Researcher: The target is an RNase H type-1 domain-containing protein from Gossypium.

Target sequence: MMNEPLLSQNVMEKKWNKPPKGFIKINFDATVGENRIGYGMVVREEEGFVLGGGGGFKEGGMLVEEAECVAFEESIKVARRLQLKEHVLFEIDHVGLVNRLNNLVNDVTIIGARIKDCAAAFEFFNSANLIWTEWSCNKMAHLLCKKMYSEAKSSLFELDYPPKIHNTVISDVS

Starting minibinder: MKNLTLSELRKIVIKRAKEKLSNFKKFKTDEEITEAAWKLYDELLKEHPNLKPQQVKMAKNLIKQLIDMFIYKRSQ

A model of the two together, with the target as the first chain:
């Protein structure tokens, strides 16, 4: 059976979804090169206003799973620096980290221990969860982690986000 | 509480921005949107005369984001 036109032609590429009312969404990502990783995160409230974000880099190679854990750890630090006491949704487009958080009892690895520490830090917030999303719904985080990787710099911003993400900020809320 | 937290101020500004979004079709030019947004900023400062410098900076930057969002939405 040939594909239905609706399945292949009428489905638009998914965009970032606004969090529920009263929630803050934090999108994050990591990019891995041969001798460096970059990580980035952006914090947005329910209407899509940017509250803060940033990212950084680390020299040295590491596995993708480890780099994503770094990005998660750093995202929690950013959220605490911004004094977010609301309901927080951490969101990434790689299912591996999310699955590991959901199976922590059976995860005795070093990365598992780091993820357990991240989960314990969720007590800082009113509530917190880590959820999966599609790659196309995480574009701002992609831009930020690649920026940090290529520039080999770490930076934080609040409401004055860098120009590189401006078009995505606007398009994600339309 | 007499003093607003950063979270409370953020929510207030966003609530007022939502009101402006419902009215963006009334604006004919980008300049009109800009003027409306800065009037909102002035109202916020009058309503909360004891804001700290960091809170004023937050409100100003949220207004700048509002301007950009309204201009984009009207152009669509």
């Amino acid at each position: 059976m040939m594909n239905e036109p609706l399945l292949s032609q009428n489905v638009m590429e998914k965009k970032w979804n606004k969090p529920p009312k009263g929630f803050i969404k934090i999108n994050f990502d990591a990019t891995v090169g041969e001798n460096r990783i970059g990580y980035g995160m952006v914090v947005r409230e329910e209407e899509g206003f940017v509250l803060g974000g940033g990212g950084g880099f680390k020299e040295g190679g590491m596995l993708v799973e480890e780099a994503e854990c770094v990005a998660f750890e750093e995202s929690i630090k950013v959220a605490r620096r911004l004094q977010l006491k609301e309901h927080v949704l951490f969101e990434i487009d790689h299912v591996g980290l999310v699955n590991r958080l959901n199976n922590l009892v059976n995860d005795v690895t070093i990365i598992g221990a780091r993820i357990k520490d991240c989960a314990a830090a969720f007590e800082f917030f009113n509530s917190a969860n880590l959820i999966w999303t599609e790659w196309s719904c995480n574009k701002m985080a992609h831009l930020l982690c690649k920026k940090m990787y290529s520039e080999a710099k770490s930076s934080l911003f609040e409401l004055d986000y860098p120009p590189k993400i401006h078009n995505t900020v606007i398009s994600d809320v339309s | 509480m007499k003093n607003l937290t950063l979270s409370e101020l953020r929510k207030i500004v966003i609530k007022r921005a939502k009101e402006k979004l419902s009215n963006f079709k009334k604006f004919k030019t980008d300049e009109e949107i800009t003027e409306a947004a800065w009037k909102l900023y002035d109202e916020l400062l009058k309503e909360h005369p004891n804001l700290k410098p960091q809170q004023v900076k937050m409100a100003k930057n949220l207004i700048k984001q509002l301007i950009d969002m309204f201009i984009y939405k009207r152009s669509q």

Modeller: All structures and changes in binding discussed here come from computation, not measurement.

Researcher: The first trial changes the binder's arginine 10 to proline and glutamine 65 to glycine. What happens?

Modeller: The pair is computed to be unfavorable. Arg10 originally touches target Leu51 and forms a salt bridge with Glu86. Gln65 lies against target Phe49, Val50 and Tyr161 and hydrogen-bonds to the backbone of Val50 and Leu159. The variant cannot be placed reliably. Both replacements remove contacting side chains and tend to destabilize helices, so either could be responsible.

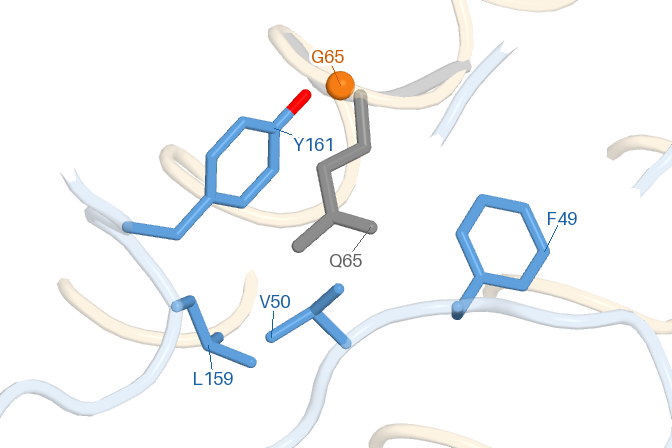
Glutamine 65 to glycine near target Phe49, Val50, Leu159 and Tyr161, with the old side chain gray, the new residue orange and the target's residues blue. The close-ups each come from a single predicted structure, whose polar contacts are dashed; the text counts only contacts that most of the models share.

Researcher: What about aspartate 68 to alanine, in helix 3?

Modeller: That is computed to be favorable and becomes the baseline. Asp68 rests against target His166, whereas Ala68 meets Ile170, a nonpolar neighbor that probably suits a methyl group better than a carboxylate. Elsewhere, binder Ser7 loses its hydrogen bond to target Glu86, and binder Lys73 approaches the like-charged target Lys18.

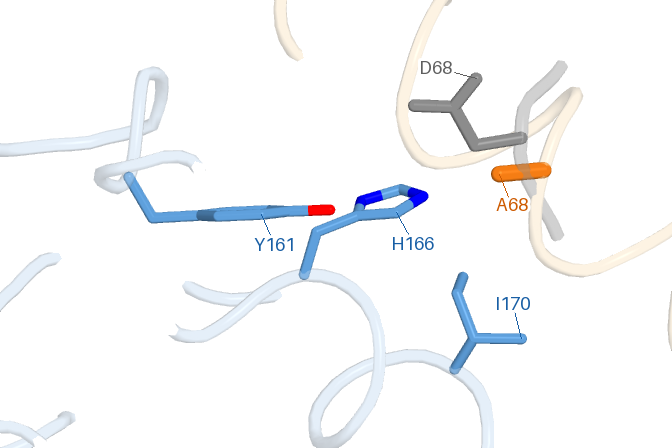
Aspartate 68 to alanine, with target Tyr161, His166 and Ile170.

Researcher: And next door, methionine 69 to phenylalanine?

Modeller: It is computed to be strongly unfavorable. Met69 fits against target Phe49 and Val173, and no dependable pose emerges after the mutation. A rigid ring may be too bulky there.

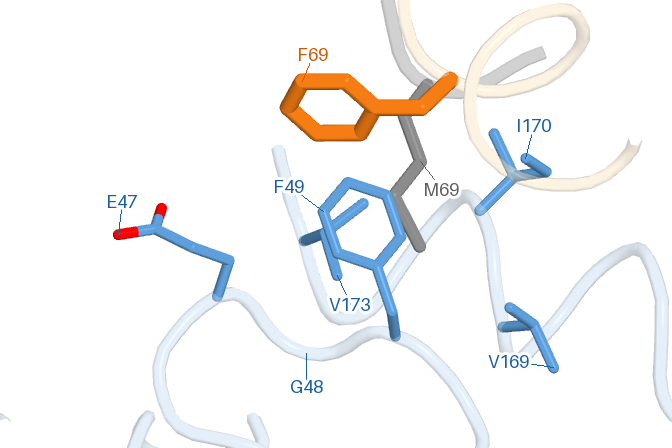
Methionine 69 to phenylalanine, near target Phe49, Ile170 and Val173.

Researcher: How do isoleucine 14 to arginine and leucine 62 to phenylalanine fare?

Modeller: Together they are computed to be unfavorable. In the baseline, Ile14 in helix 1 touches target Glu45, while Leu62 in helix 3 contacts target Phe49 and Leu159. The variant's placement is uncertain. Crowding at position 62 is plausible, but neither mutation is isolated.

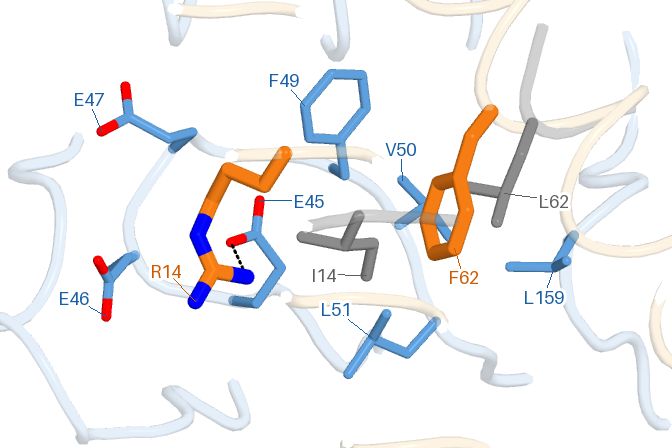
Isoleucine 14 to arginine and leucine 62 to phenylalanine, with target Glu45, Phe49 and Leu159.

Researcher: What does glutamine 65 to histidine do?

Modeller: This mutation is computed to be highly unfavorable, and it leaves no trustworthy pose. The ring probably cannot reproduce the hydrogen bonds that glutamine's amide makes to the target backbone.

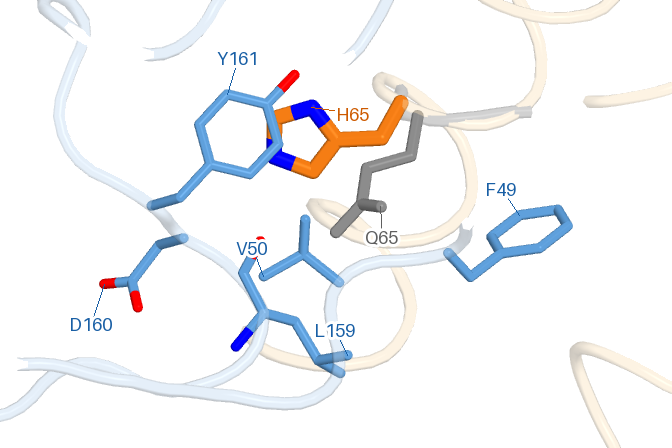
Glutamine 65 to histidine, beside target Phe49, Val50, Leu159 and Tyr161.

Researcher: And isoleucine 14 to lysine?

Modeller: Lysine is computed to be strongly favorable and joins the baseline. Where isoleucine only touches target Glu45, Lys14 forms salt bridges with Glu45, Glu46 and Glu47 and lies along Glu47 and Phe49. A flexible, positive side chain appears to suit this acidic loop. Binder Leu6 and Arg10 also gain contact with target Leu159 and Glu45 respectively, while binder Lys11 and Lys18 give up salt bridges.

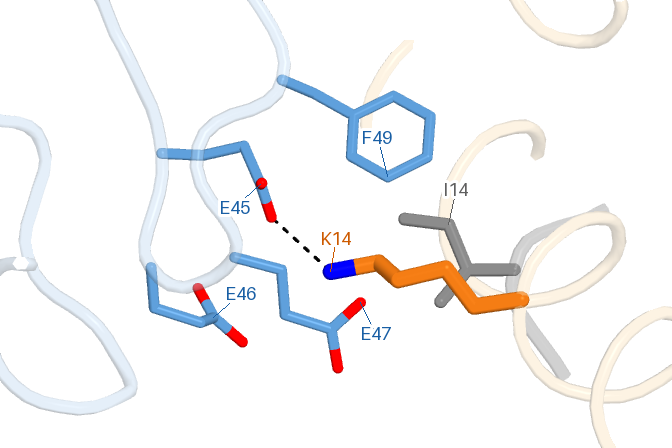
Isoleucine 14 to lysine, with target Glu45, Glu46, Glu47 and Phe49.

Researcher: What follows from lysine 14 to alanine with asparagine 61 to histidine?

Modeller: The combination is computed to be unfavorable. Ala14 keeps only a contact with target Glu47, although binder Lys18 now bridges to that glutamate. His61, in helix 3, touches target Leu159 and Asp160 just as asparagine does. The lost Lys14 salt bridges are the likelier cause, though histidine may contribute.

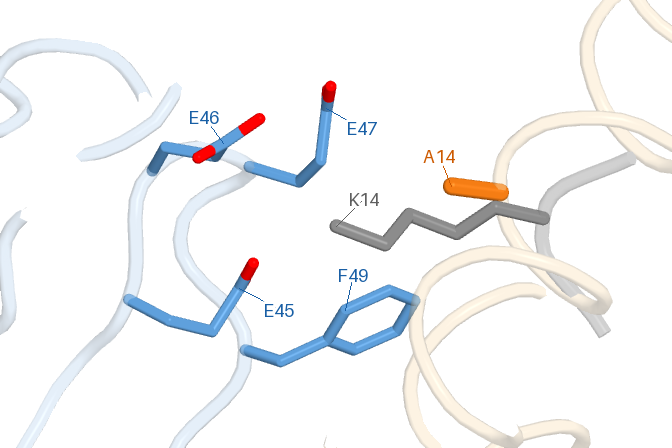
Lysine 14 to alanine, facing target Glu45, Glu46, Glu47 and Phe49.

Researcher: How about serine 7 to arginine with leucine 44 to isoleucine?

Modeller: This trial is computed to be favorable, and both mutations carry forward. Ser7 in helix 1 only grazes target Glu86, whereas the longer Arg7 lies against it and forms a salt bridge. Position 44 in helix 2 has no lasting target contact either way. The added charge pair is a reasonable explanation, but is not tested alone.

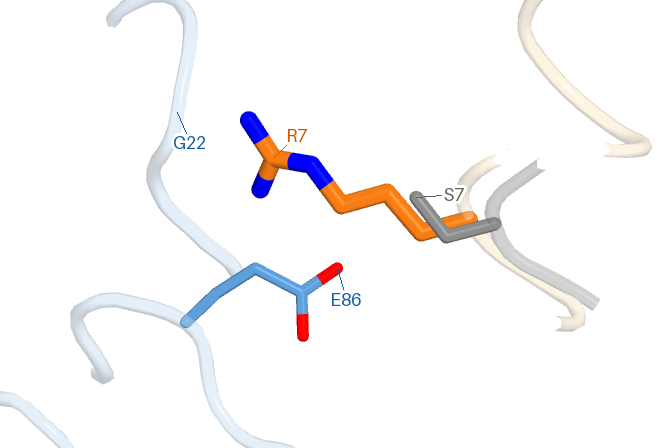
Serine 7 to arginine, with target Gly22 and Glu86.

Researcher: And asparagine 61 to serine with methionine 69 to isoleucine?

Modeller: The effect is computed to be about neutral, so the baseline stays. Ser61 still touches target Leu159 and now hydrogen-bonds to Asp160. Ile69 preserves methionine's contacts with target Phe49 and Val173, suggesting that an aliphatic replacement fits more readily than a ring.

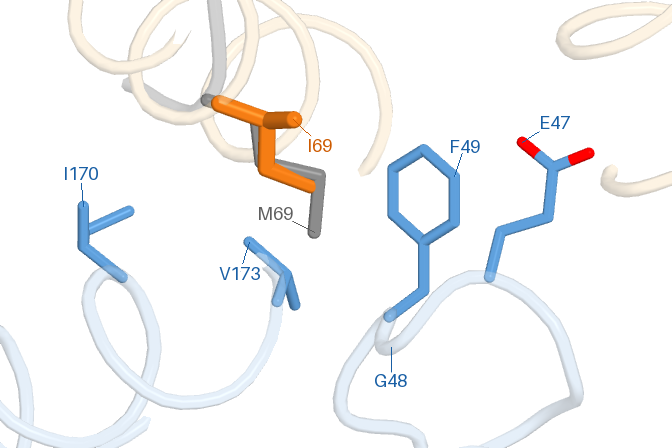
Methionine 69 to isoleucine, near target Phe49, Ile170 and Val173.

Researcher: What about arginine 10 to histidine plus lysine 14 to arginine?

Modeller: They are computed to be very unfavorable. His10 still contacts the target but lacks Arg10's salt bridges to Glu45, Glu46 and Glu86. Arg14 retains lysine's bridges to target Glu45 and Glu46, yet both it and binder Leu62 lose touch with target Phe49. Lost charge pairing and looser packing could both matter.

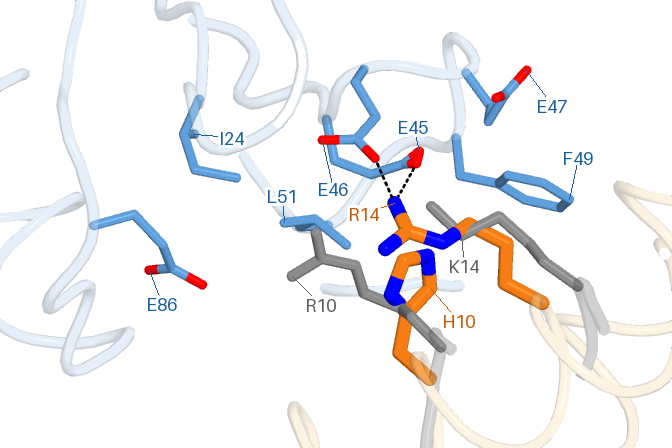
Arginine 10 to histidine and lysine 14 to arginine, with target Glu45, Glu46, Phe49 and Glu86.

Researcher: And glutamine 65 to methionine with leucine 66 to glycine?

Modeller: That pairing is computed to be strongly unfavorable, with no reliable bound arrangement. Methionine lacks the amide that bonds to the target backbone. Glycine removes the side chain through which Leu66 meets target Phe49, and may also loosen helix 3.

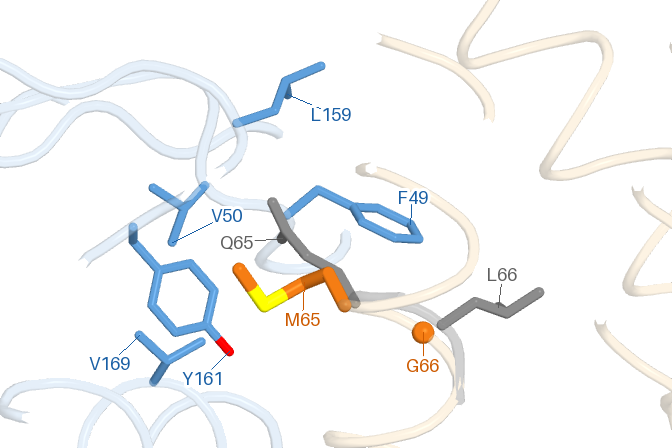
Glutamine 65 to methionine and leucine 66 to glycine, near target Phe49, Val50 and Leu159.

Researcher: What comes of threonine 5 to serine and phenylalanine 70 to leucine?

Modeller: They are computed to be favorable, and both enter the baseline. Neither position 5, in a loop, nor position 70, in helix 3, contacts the target steadily before or after. Binder Lys73 comes near target Lys18, which should be repulsive, so the contacts do not explain the gain.

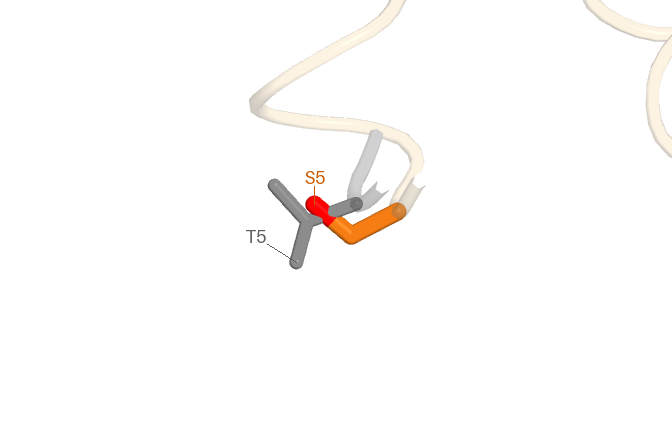
Threonine 5 to serine, with no target residue near enough to draw.

Researcher: What does glutamine 65 to methionine do by itself?

Modeller: Alone, it is computed to be highly unfavorable. Met65 nestles against target Phe49, Val50, Leu159 and Tyr161, but the backbone hydrogen bonds to Val50 and Leu159 disappear. Since the packing survives, those bonds seem to be what makes glutamine valuable.

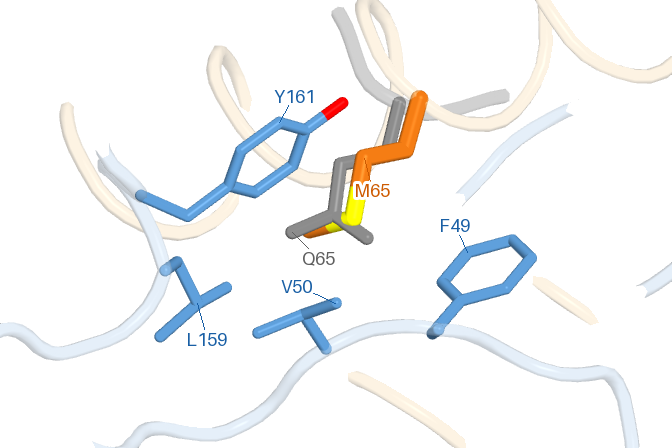
Glutamine 65 to methionine, among target Phe49, Val50, Leu159 and Tyr161.

Researcher: And the binder's leucine 45 to isoleucine?

Modeller: The swap is computed to be essentially neutral and is not kept. Neither side chain engages the target consistently from this spot in helix 2.

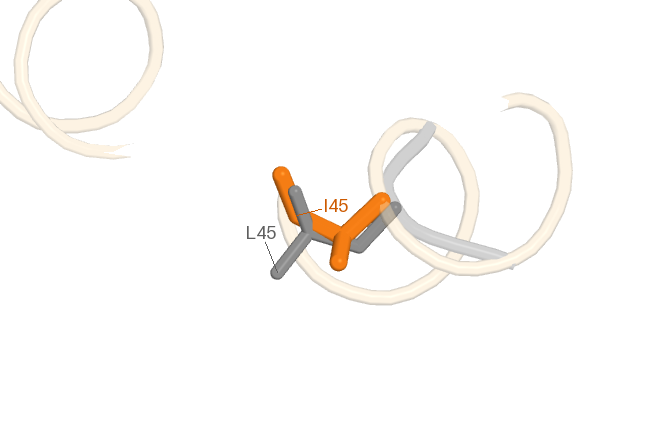
Leucine 45 to isoleucine, with no target residue within drawing range.

Researcher: How do lysine 14 to isoleucine and alanine 68 to aspartate fare?

Modeller: Restoring these starting residues is computed to be unfavorable. Ile14 touches target Glu45 and Phe49 without lysine's salt bridges, and Asp68 meets target His166 instead of Ile170. Binder Arg10 also loses its bridge to target Glu45. This agrees with the earlier single mutations at both positions.

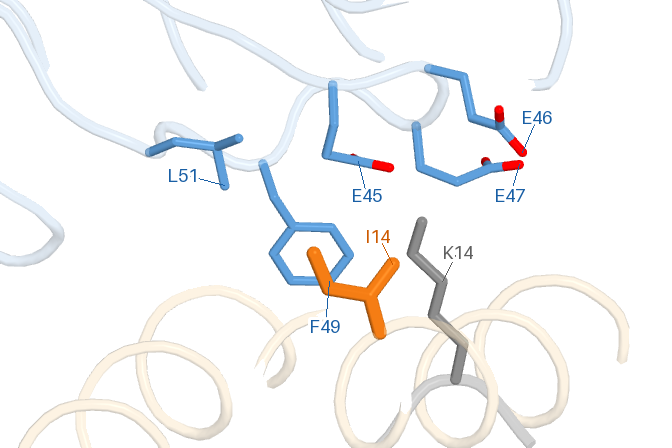
Lysine 14 to isoleucine, beside target Glu45, Glu46, Glu47 and Phe49.

Researcher: What about leucine 6 to glycine with glutamine 65 to histidine?

Modeller: The result is computed to be very unfavorable, and the pose is uncertain. Glycine removes the helix 1 side chain that contacts target Leu51 and Leu159. His65 is already costly alone, so the importance of Leu6 remains unclear.

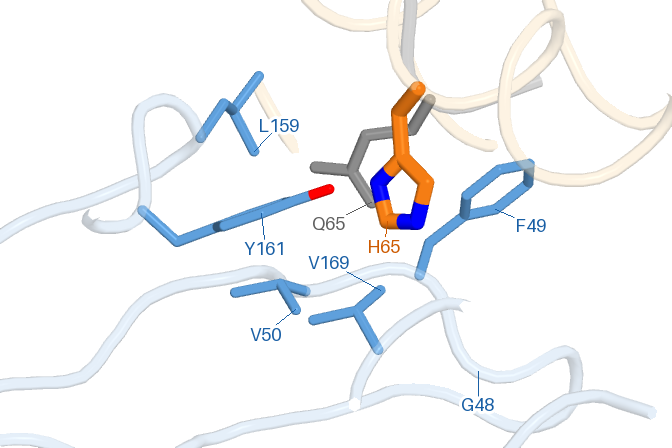
Glutamine 65 to histidine, with target Phe49, Val50, Leu159 and Tyr161.

Researcher: And glutamine 65 to tyrosine with tyrosine 72 to tryptophan?

Modeller: These are computed to be strongly unfavorable. In the baseline, Gln65 bonds to the target backbone and Tyr72, further along helix 3, leans on target Ile170 and Ser174. The variant has no convincing placement. Losing the amide may be explanation enough, though the larger rings could also crowd the interface.

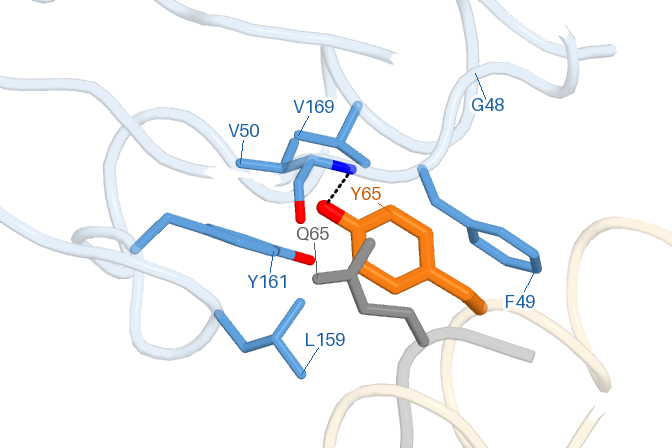
Glutamine 65 to tyrosine, near target Phe49, Val50, Leu159 and Tyr161.

Researcher: What happens with leucine 62 to lysine?

Modeller: Lysine here is computed to be highly unfavorable. Leu62 sits against the nonpolar target residues Phe49 and Leu159, where burying a charge would probably be costly. The variant's own contacts cannot be assigned with confidence.

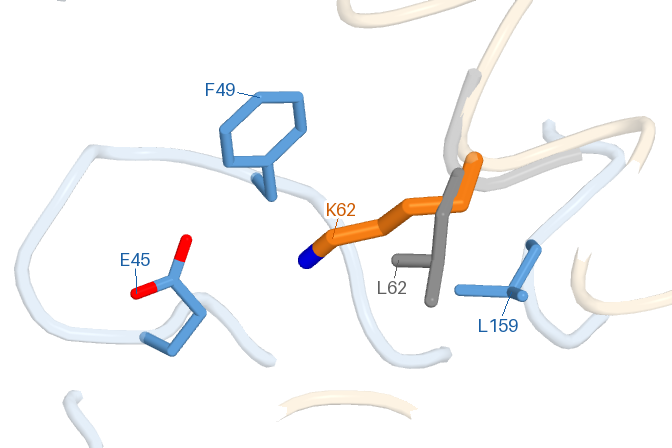
Leucine 62 to lysine, with target Glu45, Phe49 and Leu159.

Researcher: Which design is best overall?

Modeller: It combines threonine 5 to serine, serine 7 to arginine, isoleucine 14 to lysine, leucine 44 to isoleucine, aspartate 68 to alanine and phenylalanine 70 to leucine. Relative to the start, it is computed to be strongly favorable, with a confidently predicted interface.

Final sequence: MKNLSLRELRKIVKKRAKEKLSNFKKFKTDEEITEAAWKLYDEILKEHPNLKPQQVKMAKNLIKQLIAMLIYKRSQ

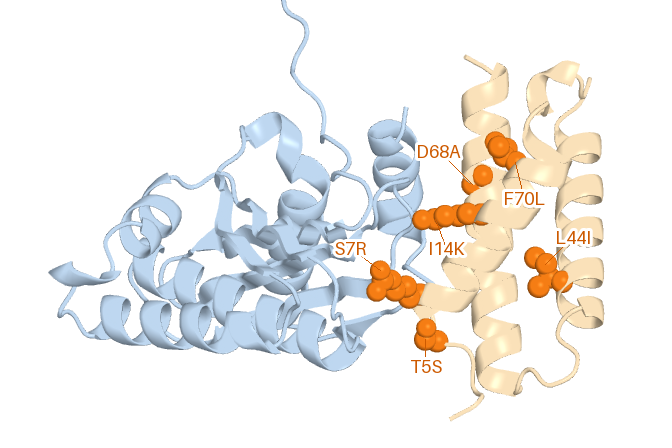
The final complex, with the target pale blue, the binder pale orange and side chains that differ from the start as orange spheres.

Researcher: What does this target want from a binder?

Modeller: The predictions favor positive side chains on helix 1, namely Arg7, Arg10 and Lys14, facing target Glu86 and the acidic loop from Glu45 to Glu47. Lys14 has the clearest support, and arginine there appears only in unfavorable pairs.

On helix 3, they favor Gln65 hydrogen-bonding to the backbone of target Val50 and Leu159, surrounded by nonpolar contacts. Binder Leu62, Leu66 and Met69 gather around target Phe49, while the small Ala68 and aromatic Tyr72 meet target Ile170. The predictions argue against replacing Gln65, even with a residue that packs well, and against lysine at 62, aspartate at 68, phenylalanine at 69 or removing the positive charge at 10 or 14.